Client: What surface of the target does this binder cover?

Consultant: A patch of helices and a connecting loop on DinB, a damage-inducible protein from Bacillaceae, where aromatic, acidic and small polar side chains mix. The structures and binding changes are all computational predictions, not measurements.

Client: The target sequence is: MESRMIRALFEYNWKIREKWFAWCRQIPEEALLKERKGGYKGFLQTLFHIVDVEQRWLSGLLNNEVIKYNFADFDSLEAIIKFSRETQKCFITFFNNYTQERGTQILNAVNKNGENVAYLYIEILLHLAVHESHHVGQMSVWAREIGKEPVTANLIGLNVFNNEDWKY

The starting 78-residue minibinder is: SEELRAQIQLSKDELARLIDRLHAVIARHMRLIVQGPGGGSPEASAEYHSQAAELREKVGRVRARIAGLRARLAEANQ

Co-folded model of the target and the binder:
């Protein structure tokens, strides 16, 4: 079922993200904020961006106001963790009402070039899953550069189909 | 100096309180706009933008004060 597979991808990303939060707690805040080459230029900046993109697309899928938040207002690990967990709760509620029919619905939007575009809901959800994995890969590179073991990328073994909050 | 360090700490405590208030305002509005279709009335949206702008302005002023105090402390220690 389409819904089950997409929920498993988000569950994977959220579980890995929580492991990265735990990893970050062992790192001095200065190192988490330090500007680095690639991606969104640092650990906290990247984690914030992931969550901010996630909440913006959810607001768009609900046809509500879309607000891009500022990293300057979320420049601590604990602020980003709270932001992430609140957004996750809202996504779980969204997915509990998700059907295959909703996946074929169209979001009409205007892209950065001012062009009218139309996206399938399912395409947006897949984009969010892929987008986070791409950014998490960059964090693994930075972790090795500072001599730390990165968080695993393995999906197998994370039990992504057994979250009690999901309705299957 | 001791006085400058104390002023910096008081300003950092104020900044922390303002940031907590800003996070609460953001979290409340986010819940309204992501929990379901039609989330967030025009009135709720206007209230959010007004509250957030006010808090960001206060945060900006306190951050500038801290930067100024830190510059004075650095000069005093040379």
């Amino acid at each position: 079922m389409e819904s089950r597979m997409i929920r498993a991808l988000f569950e994977y990303n959220w579980k890995i993200r929580e492991k990265w939060f735990a990893w970050c707690r062992q790192i001095p805040e200065e190192a988490l904020l330090k500007e680095r080459k690639g991606g969104y230029k640092g650990f906290l900046q990247t984690l914030f961006h992931i969550v901010d993109v996630e909440q913006r697309w959810l607001s768009g899928l609900l046809n509500n106001e879309v607000i891009k938040y500022n990293f300057a207002d979320f420049d601590s690990l604990e602020a980003i963790i709270k932001f992430s967990r609140e957004t996750q709760k809202c996504f779980i509620t969204f997915f509990n009402n998700y059907t295959q029919e909703r996946g074929t619905q169209i979001l009409n939007a205007v892209n950065k070039n001012g062009e009218n575009v139309a996206y399938l809901y399912i395409e947006i959800l897949l984009h969010l899953a892929v987008h986070e994995s791409h950014h998490v890969g960059q964090m693994s590179v930075w972790a090795r550069e500072i001599g730390k073991e990165p968080v695993t990328a393995n999906l197998i073994g994370l039990n992504v189909f057994n979250n009690e909050d999901w309705k299957y | 100096s001791e006085e400058l360090r104390a002023q910096i700490q008081l300003s950092k405590d104020e900044l922390a309180r303002l940031i907590d208030r800003l996070h609460a305002v953001i979290a409340r509005h986010m819940r309204l706009i992501v929990q379901g279709p039609g989330g967030g009335s025009p009135e709720a949206s206007a209230e959010y933008h007004s509250q957030a702008a006010e808090l960001r302005e206060k945060v900006g002023r306190v951050r500038a004060r801290i930067a100024g105090l830190r510059a004075r402390l650095a000069e005093a220690n040379q």

The first mutant is Ile33→Lys, in the binder's first helix. The isoleucine only hydrogen-bonds through its backbone to target Asn64. What happens?

Consultant: The swap is expected to help greatly, making this the running best. Lys33 keeps that bond, rests against Asn64, and adds hydrogen bonds to target Ser59 and the Glu65 backbone. Its amine probably satisfies polar groups that isoleucine cannot.

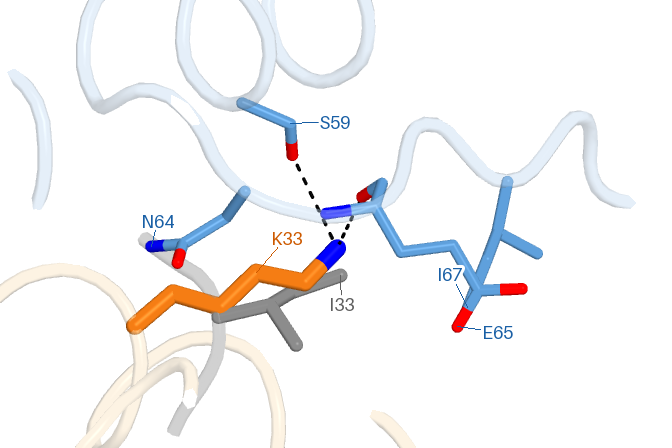
Ile33→Lys, with the old side chain gray, the new one orange, and target Ser59, Asn64, Glu65 and Ile67 blue. Each close-up shows one of several predicted models, with close polar atoms joined by dashes; the description keeps to bonds found in a majority of the models.

Client: And Ile19→Leu in the first helix with Gly40→Val in the loop? The originals graze target Asp73 and Asn64, respectively.

Consultant: The calculation favors the pair, and both carry forward. Leu19 settles against Asp73, while Val40 still only brushes Asn64. Closer packing may explain the gain, but neither swap is tested alone.

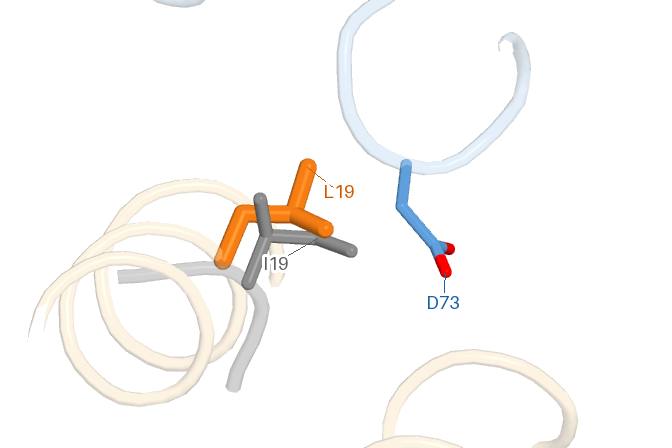
Ile19→Leu beside target Asp73.

Client: What about Leu22→Asp with Ile26→Leu? In the first helix, Leu22 lies against target Asp73, and Ile26 against Tyr69 and Phe74.

Consultant: This mutant is computed to be strongly unfavorable. It has no reliable pose, so its contacts are unknown. Aspartate might repel Asp73, and leucine might fit the aromatic rings less well.

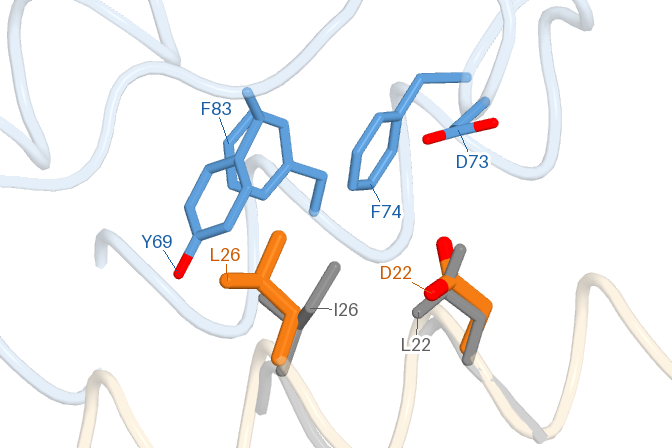
Leu22→Asp and Ile26→Leu laid onto the earlier pose, with target Tyr69, Asp73, Phe74 and Phe83.

Client: Further along that helix, Met30 touches target Phe83, Glu86, Thr87 and Cys90. How does Met30→Trp fare?

Consultant: It is expected to hurt badly. Trp30 keeps Cys90 but turns toward target Gln55, Leu58 and Ser59, hydrogen-bonding to Tyr69. Binder Arg31 also loses its salt bridge to Glu86. The rigid ring seems too bulky for methionine's place.

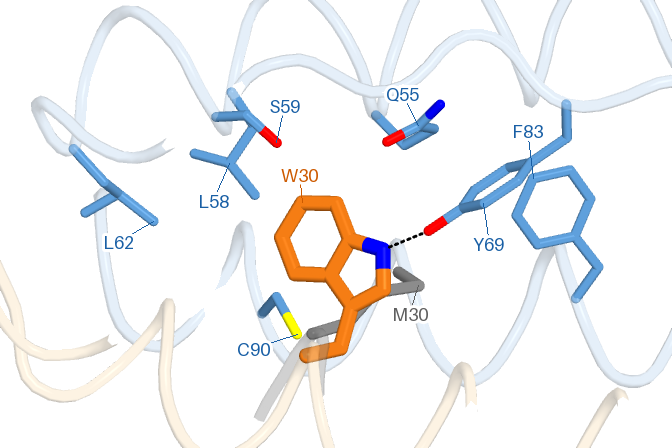
Met30→Trp among target Gln55, Leu58, Ser59, Tyr69, Phe83 and Cys90.

Client: Would Lys33→Arg suit the spot where lysine bonds to target Ser59, Asn64 and Glu65?

Consultant: The calculation disfavors it, so lysine stays. Arg33 hydrogen-bonds to target Gln55, Ser59 and Tyr69 but gives up the Glu65 backbone. Perhaps that bond matters more than the added ones, or the larger charged group is costlier to bury.

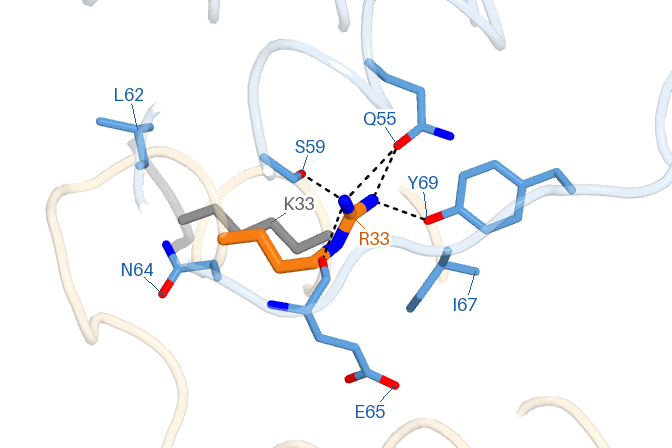
Lys33→Arg with target Gln55, Ser59, Asn64, Glu65 and Tyr69.

Client: Take Ala27→Arg with Val34→Leu, both in the first helix. Ala27 meets target Glu86, while Val34 nestles against Leu62, Cys90 and Thr93.

Consultant: Together they are heavily disfavored by the calculation. Arg27 merely skims target Lys82, Leu34 shifts toward Leu58 and Ser59, and binder Met30 loses Thr87 and Cys90. Added bulk may disturb the packing, though either swap could be responsible.

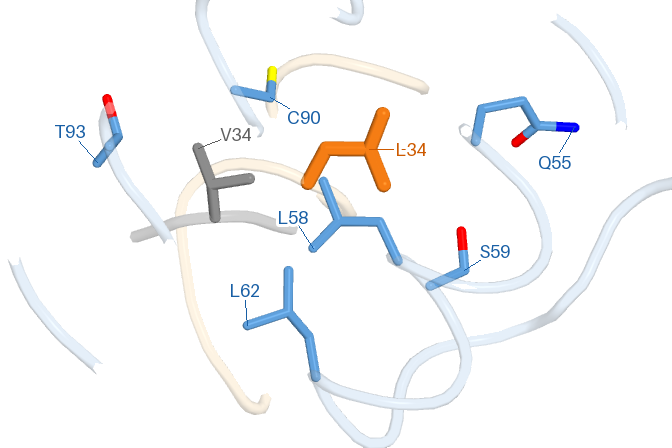
Val34→Leu near target Leu58, Ser59, Leu62, Cys90 and Thr93.

Client: What does Leu22→Ile do alone, given leucine's contact with target Asp73?

Consultant: It is computed to be about neutral, and the running best stands. Ile22 has no lasting target contact, suggesting that this bit of packing contributes little.

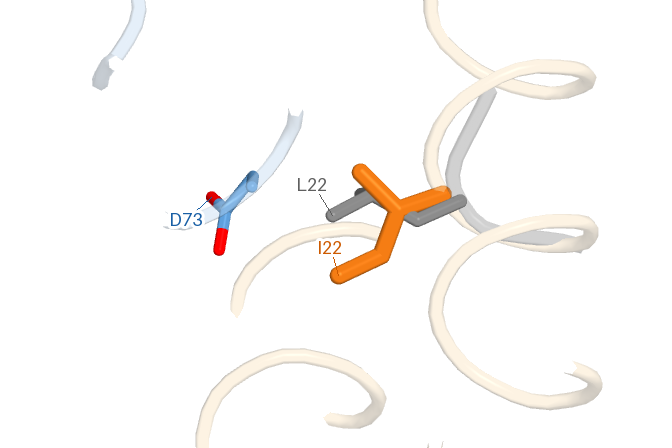
Leu22→Ile next to target Asp73.

Client: In the binder's loop, Gly38 has no stable partner and Gly39 just brushes target Asn64. What of Gly38→Ala with Gly39→Tyr?

Consultant: Predicted binding hardly moves, so the glycines remain. Neither replacement holds on to the target, which probably explains why larger side chains add nothing.

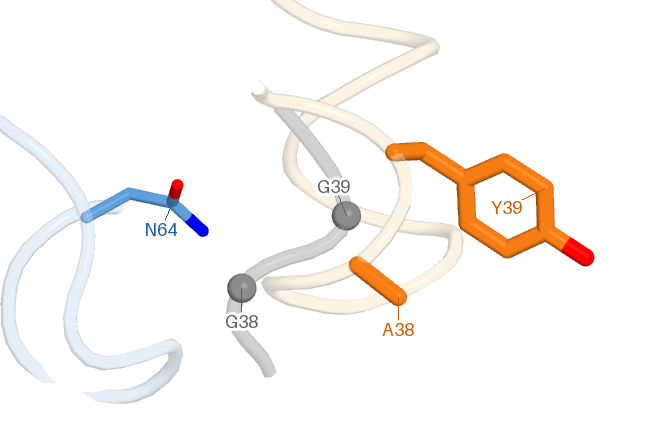
Gly38→Ala and Gly39→Tyr with target Asn64.

Client: And Pro37→Leu, where the loop proline makes no consistent contact?

Consultant: The calculation is indifferent, and proline stays. Leu37 finds no firm partner either, so its hydrophobic surface apparently goes unused.

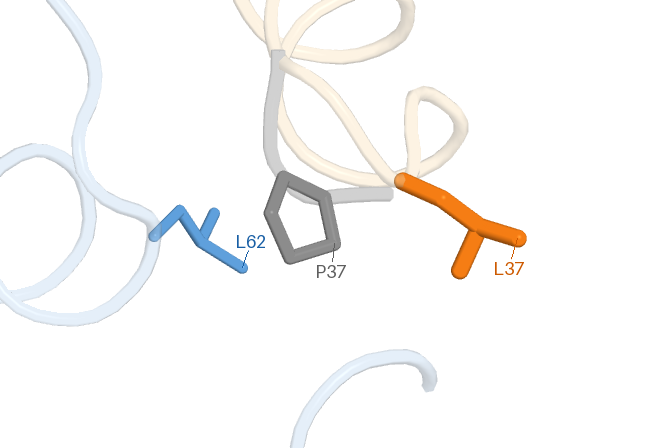
Pro37→Leu near target Leu62.

Client: Binder Ala27 still sits against target Glu86. How about Ala27→Phe?

Consultant: That is computed to be favorable and joins the running best. Phe27 keeps Glu86 and reaches target Phe74, Lys82 and Phe83. The ring likely fills space that alanine leaves open, between two aromatic rings and the carbon stems of charged side chains.

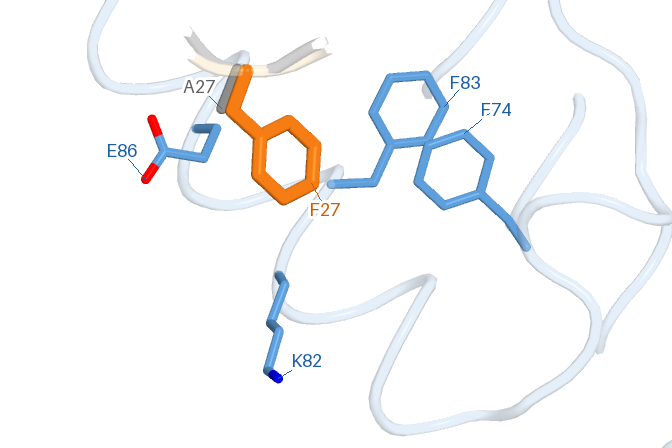
Ala27→Phe among target Phe74, Lys82, Phe83 and Glu86.

Client: Suppose Phe27→Leu changes the residue touching those four, alongside Gly36→Leu, where the loop grazes target Leu62 and Asn63's neighbor, Asn64?

Consultant: Little change is expected, and neither is kept. Leu27 loses target Phe74 but retains the other three, while Leu36 makes no steady contact. An aliphatic side chain may suffice at 27, although the paired swap clouds that reading.

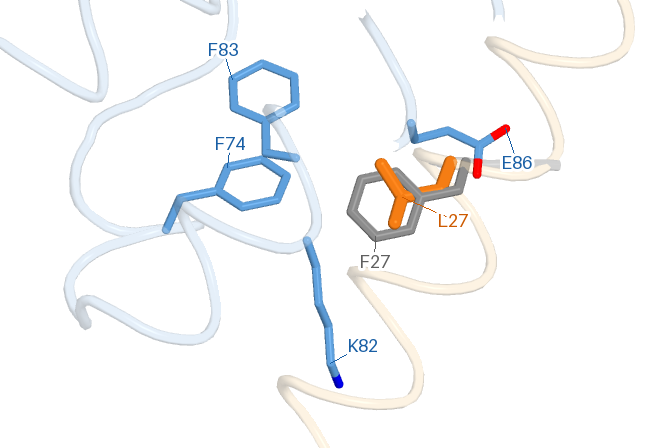
Phe27→Leu with target Phe74, Lys82, Phe83 and Glu86.

Client: His23, in the first helix, hydrogen-bonds to the backbone of target Asp73 and touches Phe74 and Ala79. What follows from His23→Tyr?

Consultant: It is expected to hurt. Tyr23 preserves all those interactions and also leans on Asp73, so the contacts don't explain the loss.

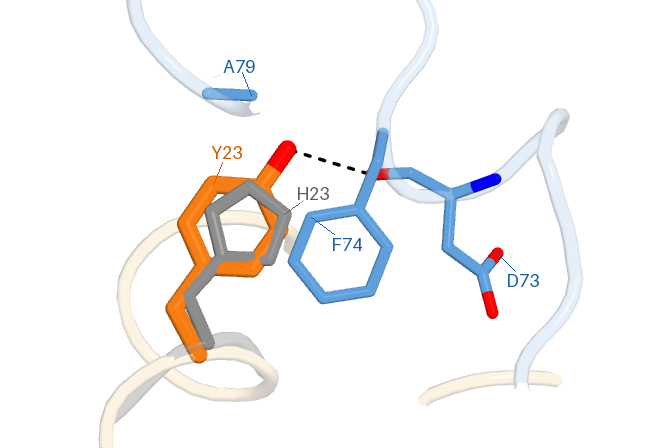
His23→Tyr beside target Asp73, Phe74 and Ala79.

Client: Binder Asp20, in the same helix, forms a salt bridge with target Lys82. And Asp20→Pro?

Consultant: It comes out roughly level in the calculation, and aspartate stays. The bridge disappears, as does binder His23's contact with target Ala79. The bridge may be worth little, and proline's usual strain on a helix isn't evident in the outcome.

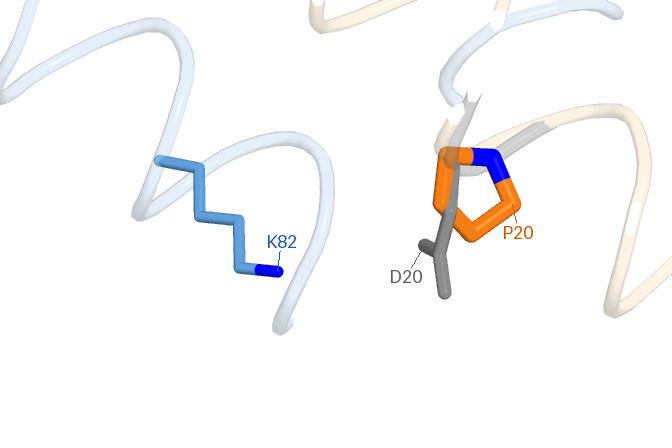
Asp20→Pro with target Lys82.

Client: In the running best, Pro37 lightly brushes target Leu62 and Asn63. Does Pro37→Val matter?

Consultant: No real difference is predicted, so it isn't adopted. Like leucine, valine makes no persistent contact here, consistent with a position at the interface's edge.

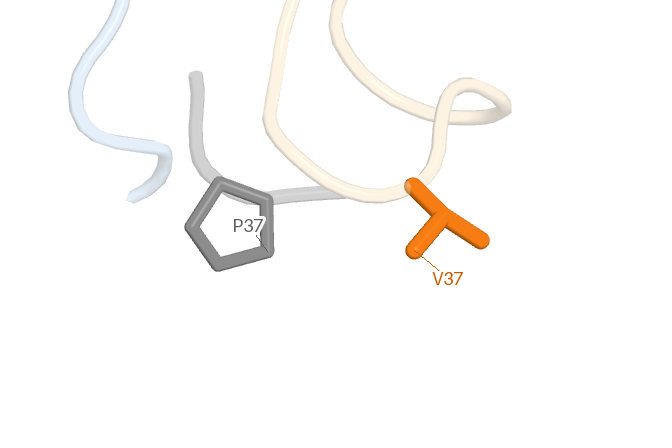
Pro37→Val, with the old binder laid onto the new pose and no target residue close enough to draw.

Client: Binder Met30 now rests on target Phe83, Glu86 and Thr87. What about Met30→Gln?

Consultant: The computed result is a near tie, leaving methionine in place. Gln30 trades those contacts for packing and hydrogen bonds with target Gln55 and Tyr69. A slender polar side chain can apparently make up for the lost packing.

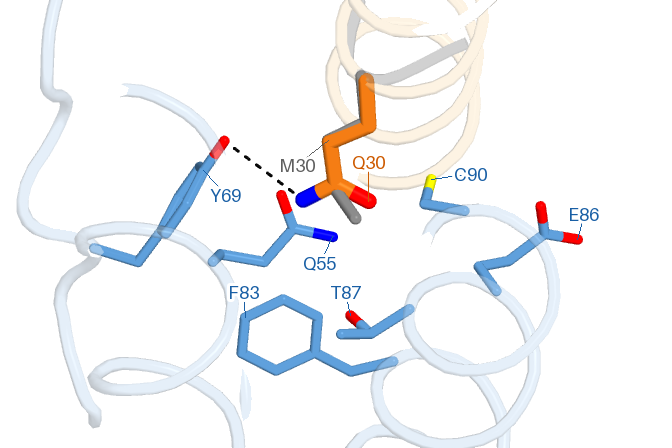
Met30→Gln among target Gln55, Tyr69, Phe83, Glu86 and Thr87.

Client: And Met30→Trp with Phe27 present, starting from those same three contacts?

Consultant: The calculation disfavors it here too. Trp30 leaves all three for target Gln55, Leu58 and Cys90. Since glutamine also leaves them without penalty, tryptophan's bulk is the likelier problem.

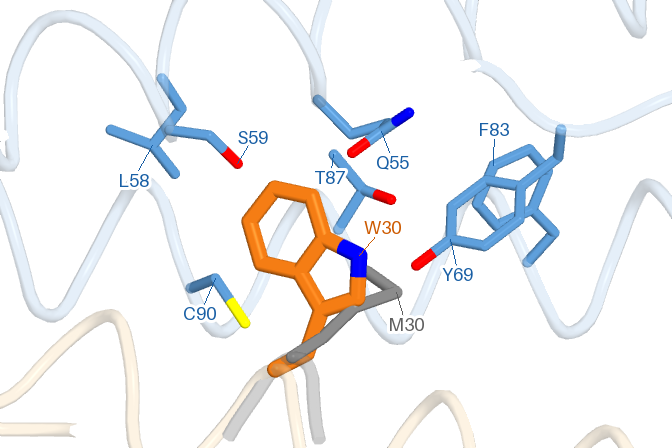
Met30→Trp with target Gln55, Leu58, Phe83, Thr87 and Cys90.

Client: Which design is best overall?

Consultant: The one carrying Ile19→Leu, Ala27→Phe, Ile33→Lys and Gly40→Val. It is predicted to bind far better than the start, with a confidently modelled interface.

Its sequence is: SEELRAQIQLSKDELARLLDRLHAVIFRHMRLKVQGPGGVSPEASAEYHSQAAELREKVGRVRARIAGLRARLAEANQ

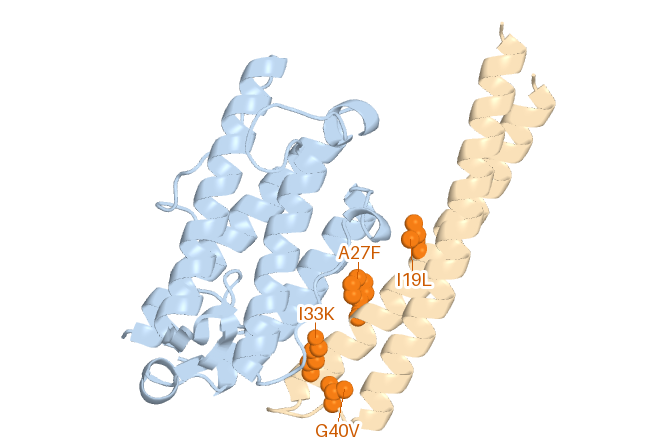
The final complex, with the target pale blue, the binder pale orange, and side chains that differ from the start as orange spheres.

Client: So what does this target want from a binder?

Consultant: The predictions favor a first helix with lysine at 33, bonding to target Ser59 and the Glu65 backbone, and a sizable hydrophobic residue at 27, against target Lys82, Phe83 and Glu86. Phenylalanine has the clearest support there, though leucine may serve. They prefer histidine to tyrosine at 23, and a flexible methionine or glutamine at 30.

Binder Ile26 and Val34 cover hydrophobic patches and seem worth keeping, though that evidence comes from paired swaps. Binder Arg31, Arg56 and Arg63 form salt bridges with target Glu86, Asp73 and Asp75, respectively, but no mutant tests them.

The calculation argues against tryptophan at 30, arginine at 33, and the pairs Asp22 with Leu26 and Arg27 with Leu34. Larger side chains at loop positions 36 to 39 bring no predicted gain.